Designing a minibinder against a bacterial SH3 domain-containing protein

The target is a bacterial SH3 domain-containing protein, possibly just one domain of it, with this sequence: MIFAVSLFAFGGSASAATFTPKAEPDVSILASGGTVGIYGANMRSCSKVSCSTITTFSSGKTITGTWVTGEYVQGHYTNSDKWLKVTYAGATGFVSVTTLSYYYGL

Its site combines an exposed strand edge with neighbouring loops rich in aromatic residues. The 65-residue binder starts as: QSDRPIVEIDGQIVYRRKDLDGKRLLYFFKRRTGNGWELRALDDRREAERVAREVRRQARARAAA

The predicted pose of the binder on its target:
Amino acid sequence: MIFAVSLFAFGGSASAATFTPKAEPDVSILASGGTVGIYGANMRSCSKVSCSTITTFSSGKTITGTWVTGEYVQGHYTNSDKWLKVTYAGATGFVSVTTLSYYYGL
Amino acid sequence: QSDRPIVEIDGQIVYRRKDLDGKRLLYFFKRRTGNGWELRALDDRREAERVAREVRRQARARAAA
């Protein structure tokens, strides 16, 4: 039983955290991400190409996360210093934007 | 030069880049889609020129409408 802000009494639906999360139609879920291009992508332990590879993603895989600035990479599609910080299978890693055939939120 | 796009109109870009080993040219189409970008590798210069002509044709059609 959660309250509305207009009802601060704890008798109704007034969870003060009655922010029902105002997730606009999934905007916060899909704020940043992309799709792995035809060359595949390494998920690396840090945002440098010298960092070890935690796992690899095949072409067409969709991934989401937050953008960070890291090492500048000269890739096939483009050159960039932007990396997607991704949590996948319980691990956190980094995917260079230069491996993506689609990206958004950057 | 080789770093100029072949065409860039209305968020649609056809461009070329040297392969990572510098031996061949690679061709790409990049298109703005909402708050993001879609990038597609093109087979060769012939396809890149065809796509560039289509981008230009669509732009002319919009200007004429």

Initially, binder Tyr15, Arg17, Leu20 and Phe28 meet the target loop running from Gly75 to Asn79, while binder Trp37 and Leu39 pair with the backbone of target Tyr103 and Ser101. All structures and outcomes here are computed predictions, untested by experiment. Each step makes one or more swaps in the parent sequence, the best binder so far, and is compared with it.

Problem: What does swapping leucine 20 to valine do to binding?

Solution: Decline, the prediction says. Leu20 sits in a binder loop and rests against target Gly75 and His76. With valine no reliable pose emerges, perhaps because the shorter side chain cannot reach as well.

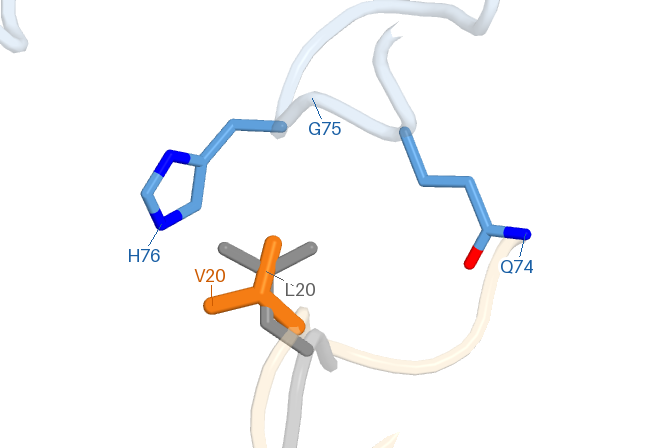
Leucine 20 to valine is overlaid on the earlier pose near target Gly75 and His76, with the old side chain gray, the new one orange and target residues blue. Here and below, any dashes link polar atoms that lie close in one sampled model; the text goes by what most predictions agree on, which may be fewer bonds.

Problem: True or false: swapping leucine 20 to methionine changes binding very little.

Solution: False; predicted binding deteriorates sharply. Methionine is long and hydrophobic, yet the binder has no convincing placement, so greasiness alone seems insufficient beside target Gly75 and His76.

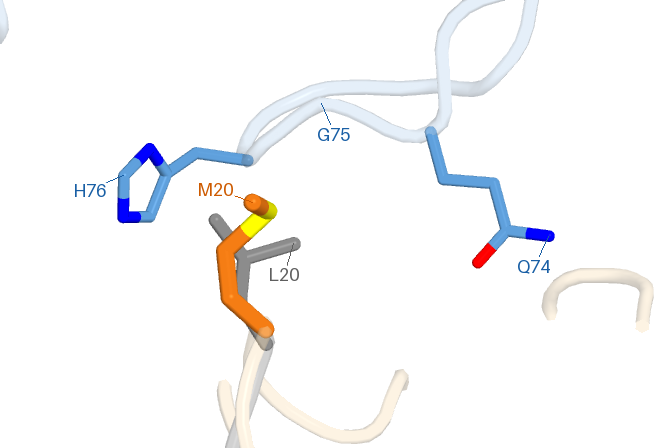
Leucine 20 to methionine is overlaid on the earlier pose near target Gly75 and His76.

Problem: Would leucine 20 to asparagine be a step backward?

Solution: Yes, modelled binding worsens. Asparagine resembles leucine in outline but is polar, and may be a poor substitute for its packing. The pose becomes uncertain.

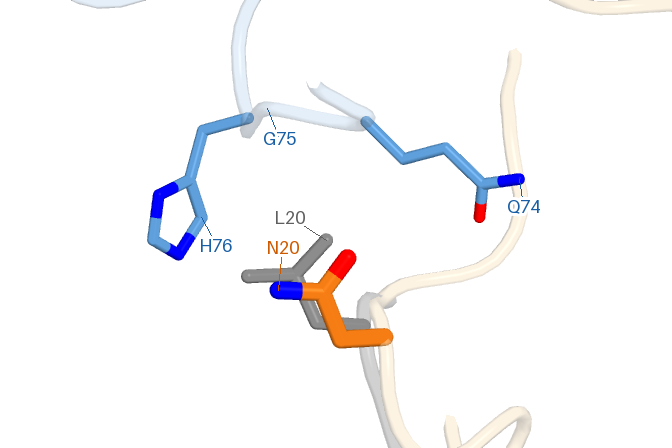
Leucine 20 to asparagine is overlaid on the earlier pose near target Gly75 and His76.

Problem: Suppose we swap leucine 20 to threonine. What happens to binding?

Solution: Predicted binding decreases, again without a dependable pose. Threonine, like valine, is short and branches near the backbone, which may suit this spot poorly. The parent sequence keeps Leu20.

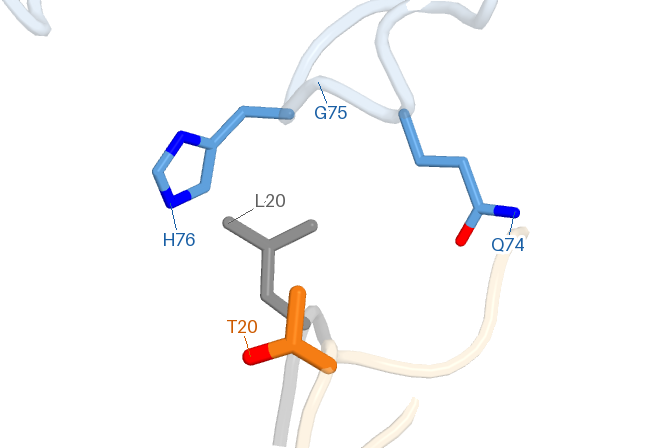
Leucine 20 to threonine is overlaid on the earlier pose near target Gly75 and His76.

Problem: Might threonine 33 to valine, together with leucine 39 to methionine, be expected to weaken binding?

Solution: No; binding is predicted to improve, and both swaps are kept. Where Thr33, on the binder's third strand, only grazes target Tyr102, Val33 packs against it and forms a backbone hydrogen bond to it. Met39, on the fourth strand, retains leucine's contacts with target Tyr77, Ser101 and Tyr103. The pose shifts, and binder Asn35 loses its backbone bond to target Gly105. A nonpolar valine plausibly suits the tyrosine ring, but neither swap can be credited alone.

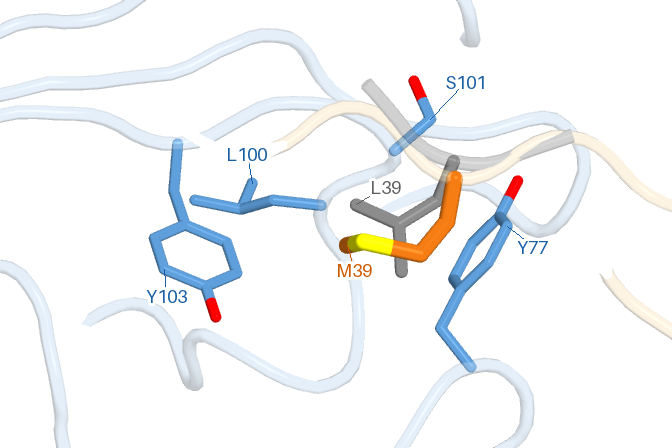
Leucine 39 to methionine is shown in the new pose with target Tyr77, Leu100, Ser101 and Tyr103.

Problem: Does glutamate 54 to isoleucine improve the fit to the target?

Solution: No, computed binding worsens greatly, leaving no trustworthy pose. Glu54 lies in the binder's helix and has no lasting target contact, so the contacts do not explain this.

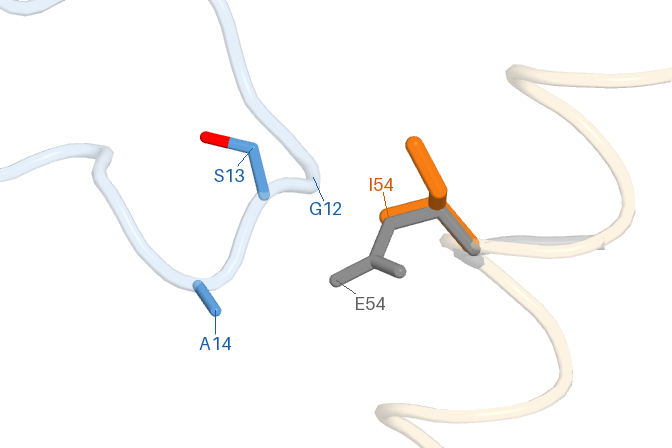
Glutamate 54 to isoleucine is overlaid on the earlier pose with target Gly12, Ser13 and Ala14.

Problem: What does alanine 41 to leucine do to binding?

Solution: Improvement, as predicted, and Leu41 joins the parent sequence. Ala41, on the fourth strand, makes no steady contact, whereas leucine brushes target Ile38 and Tyr39. The pose shifts, and a backbone hydrogen bond from binder Gln1 to target Asn79 disappears. Reaching this hydrophobic patch may help, though the contact is light.

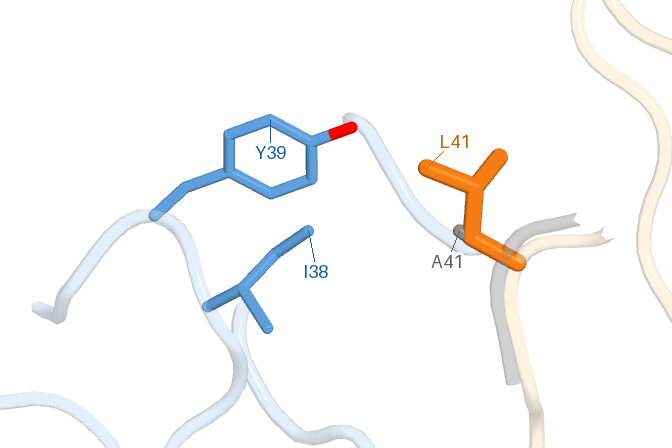
Alanine 41 to leucine is shown beside target Ile38 and Tyr39.

Problem: True or false: glutamine 1 to serine plus leucine 26 to isoleucine changes binding very little.

Solution: False; predicted binding deteriorates badly. Neither residue at binder position 1 holds the target steadily. On the third strand, Leu26 skims target Tyr39, while Ile26 skims target His76 instead. Such faint contacts hardly explain the loss, and the two effects cannot be separated.

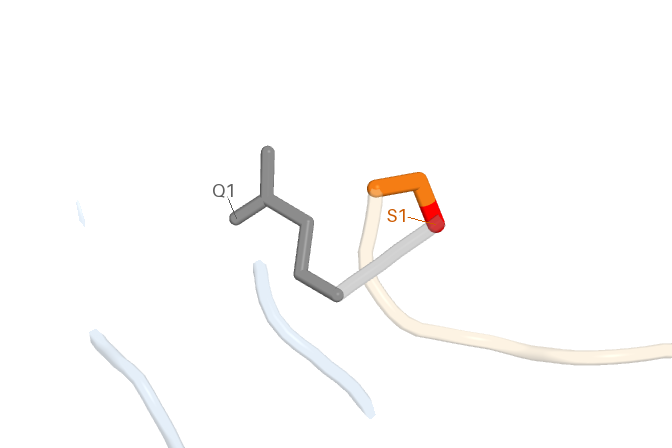
Glutamine 1 to serine is shown in the new pose, with no target residue close enough to draw.

Problem: Would arginine 17 to lysine with leucine 20 to glutamine be a step backward?

Solution: No, the prediction is more like standing still, and the parent sequence stays. Arg17, on the second strand, hydrogen-bonds to target Asn79 and the backbone of Gly75 and His76, and lies against Tyr77 and Thr78. Lysine keeps that packing and the Gly75 bond. Binder Gln20 packs where leucine does, so a polar residue is tolerable there, at least in this pairing and this parent.

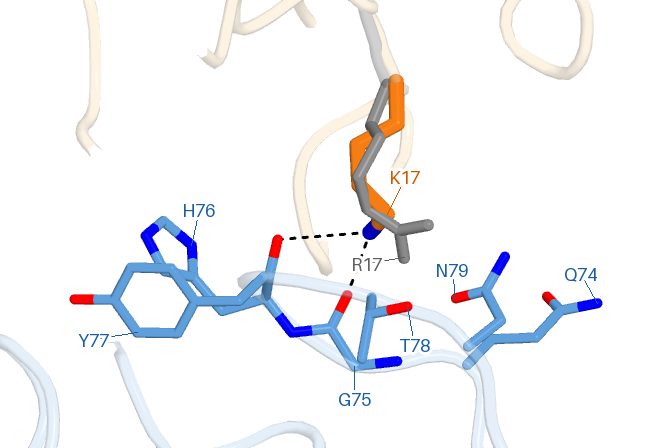
Arginine 17 to lysine is shown against target Gln74 through Asn79.

Problem: Suppose we swap glutamine 58 to arginine. What happens to binding?

Solution: Modelled binding stays put. Neither side chain at this helix position engages the target steadily, and Gln58 remains.

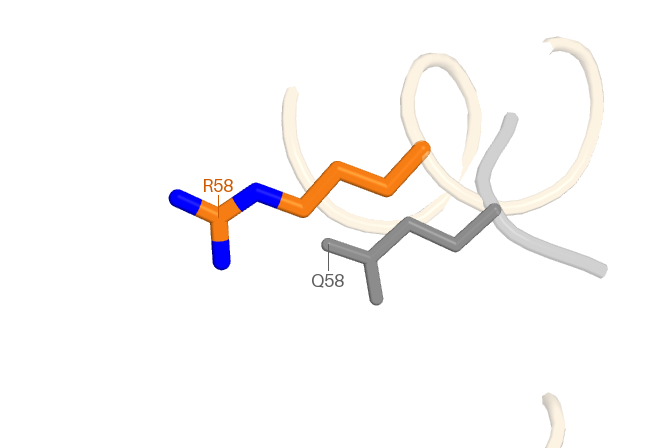
Glutamine 58 to arginine is shown, with no target residue close enough to draw.

Problem: Might the leucine 41 to histidine variant bind more poorly?

Solution: Yes, much poorer binding is expected. Histidine touches target Ile38 and Tyr39 as lightly as leucine does, so the difference may be chemical, a polar ring suiting this hydrophobic patch less well.

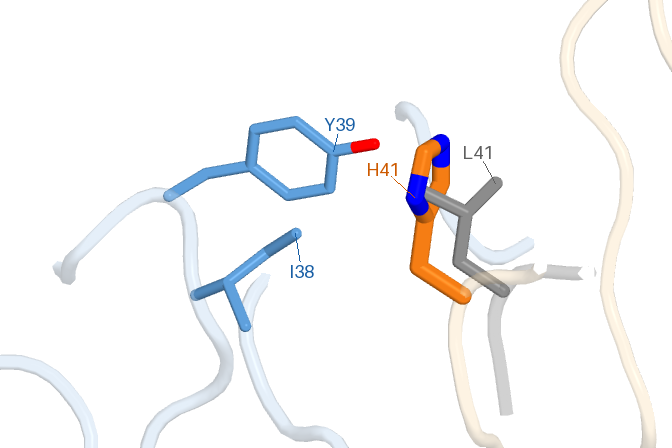
Leucine 41 to histidine is shown beside target Ile38 and Tyr39.

Problem: Does lysine 23 to serine with methionine 39 to valine improve complementarity?

Solution: No, predicted binding worsens greatly and the pose is unreliable. Lys23, in a binder loop, has no stable contact, while Met39 nestles against target Tyr77, Ser101 and Tyr103. Valine may be too short to span them, although the serine could also be responsible.

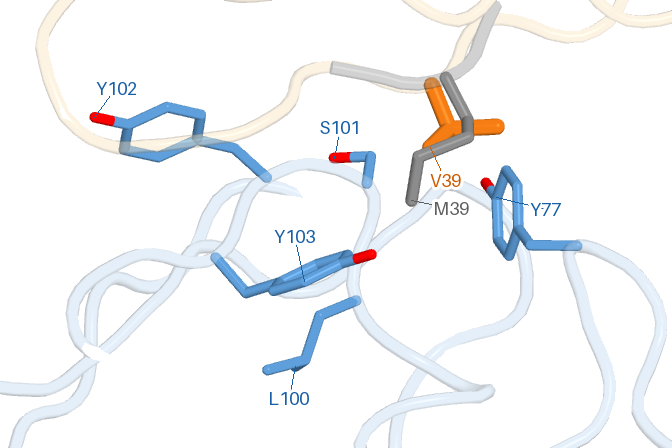
Methionine 39 to valine is shown with target Tyr77 and Leu100 through Tyr103.

Problem: What does arginine 17 to leucine do to binding?

Solution: Decline, and a steep one in the prediction, with no credible pose. Leucine's side chain cannot donate hydrogen bonds to the target loop around Gly75. Since lysine is tolerated alongside Gln20, a long, positively charged donor seems to matter.

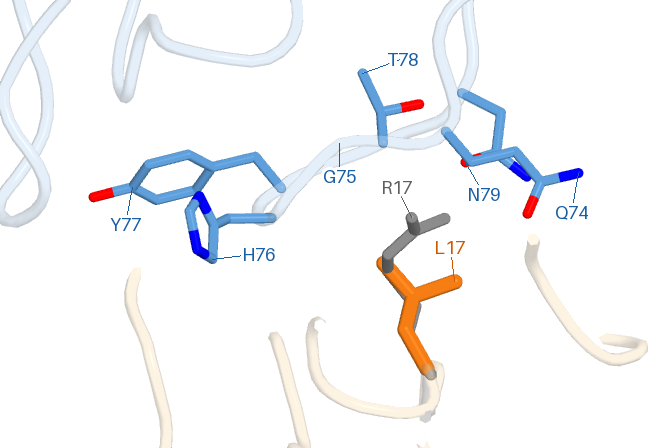
Arginine 17 to leucine is overlaid on the earlier pose against target Gln74 through Asn79.

Problem: True or false: tyrosine 15 to phenylalanine changes binding very little.

Solution: False; computed binding deteriorates severely. Tyr15, on the second strand, hydrogen-bonds to the backbone of target Tyr77. Phenylalanine lacks only the hydroxyl, yet the binder finds no settled placement, which suggests this bond is an anchor.

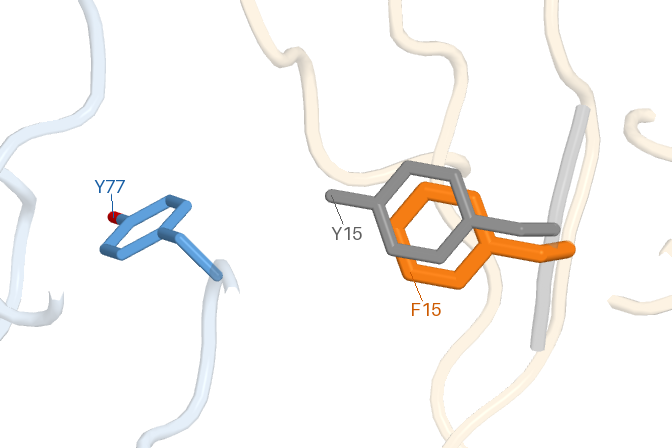
Tyrosine 15 to phenylalanine is shown beside target Tyr77.

Problem: Would methionine 39 to phenylalanine be a step backward?

Solution: No, predicted binding roughly stands still, and Met39 stays. The ring keeps methionine's contacts and adds target Thr78, while binder Val33 loses its hydrogen bond to target Tyr102. Gain and loss may cancel.

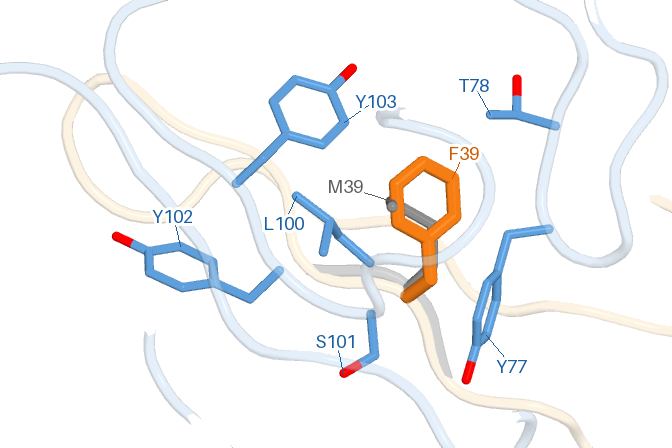
Methionine 39 to phenylalanine is shown with target Tyr77, Thr78 and Leu100 through Tyr103.

Problem: Suppose we swap glycine 11 to aspartate. What happens to binding?

Solution: Predicted binding increases, and Asp11 is carried forward. This loop position has no steady target contact before or after, but binder Gln1 regains its backbone hydrogen bond to target Asn79. The effect appears indirect, perhaps through a less flexible binder loop.

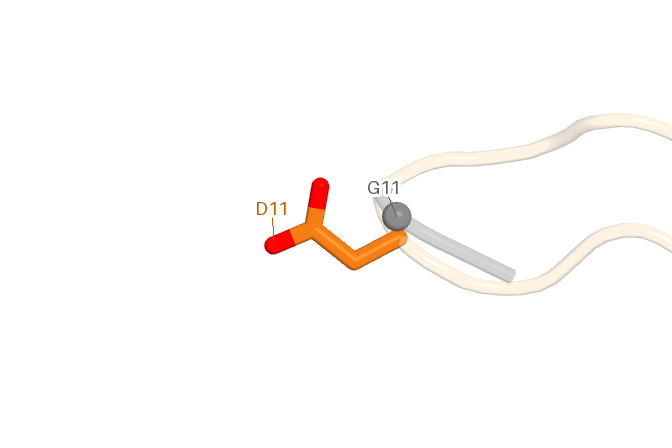
Glycine 11 to aspartate is shown, with no target residue close enough to draw.

Problem: With Asp11 in place, might glutamine 58 to arginine weaken binding?

Solution: No; binding is expected to be similar. The helix position still makes no lasting target contact, and the swap is not kept.

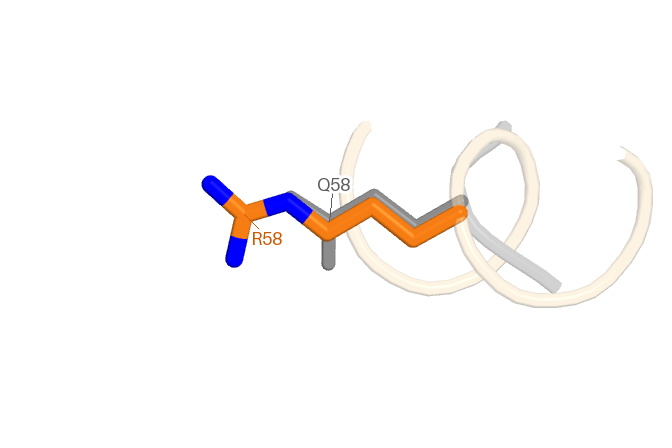
Glutamine 58 to arginine is shown, with no target residue near enough to appear.

Problem: Does arginine 62 to lysine improve complementarity?

Solution: No, modelled binding is essentially unchanged, so Arg62 stays. The swap preserves the charge at a helix position with no steady hold on the target.

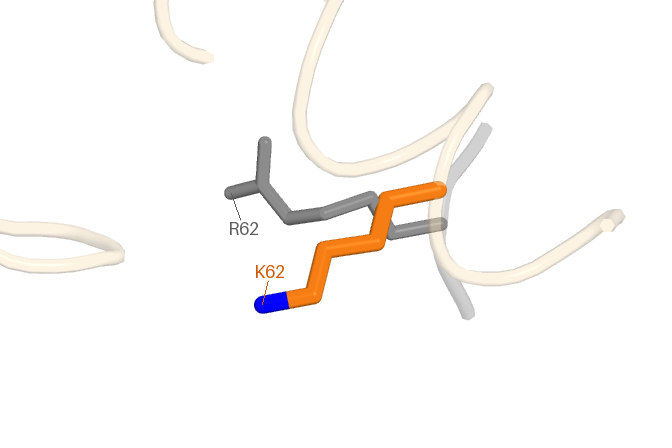
Arginine 62 to lysine is shown, with no target residue near enough to appear.

The best design carries Asp11, Val33, Met39 and Leu41, and is predicted to bind far better than the start, with a confidently modelled interface: QSDRPIVEIDDQIVYRRKDLDGKRLLYFFKRRVGNGWEMRLLDDRREAERVAREVRRQARARAAA

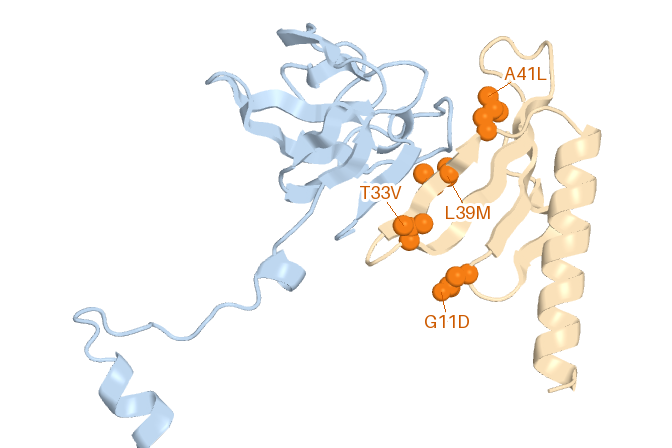
The final complex shows the target in pale blue and the binder in pale orange, with side chains that differ from the start as orange spheres.

The predictions favor a binder that grips both the target's loop and its strand edge. At the loop, they favor a tyrosine with its hydroxyl at binder position 15, a long positive donor at 17, and leucine at 20, with glutamine tolerated alongside Lys17. Binder Phe28 rests on target Tyr77 and binder Trp37 pairs with target Tyr103, though neither is varied here.

Along the strand edge and the patch near it, they favor valine at binder position 33 together with a large hydrophobic residue, methionine or phenylalanine, at 39, and leucine at 41. Away from the contacts, they prefer aspartate to glycine at 11. They argue against phenylalanine at 15, leucine at 17, histidine at 41, isoleucine at 54, and valine, threonine, asparagine or methionine at 20, as well as the binder pairs Ser1 with Ile26 and Ser23 with Val39.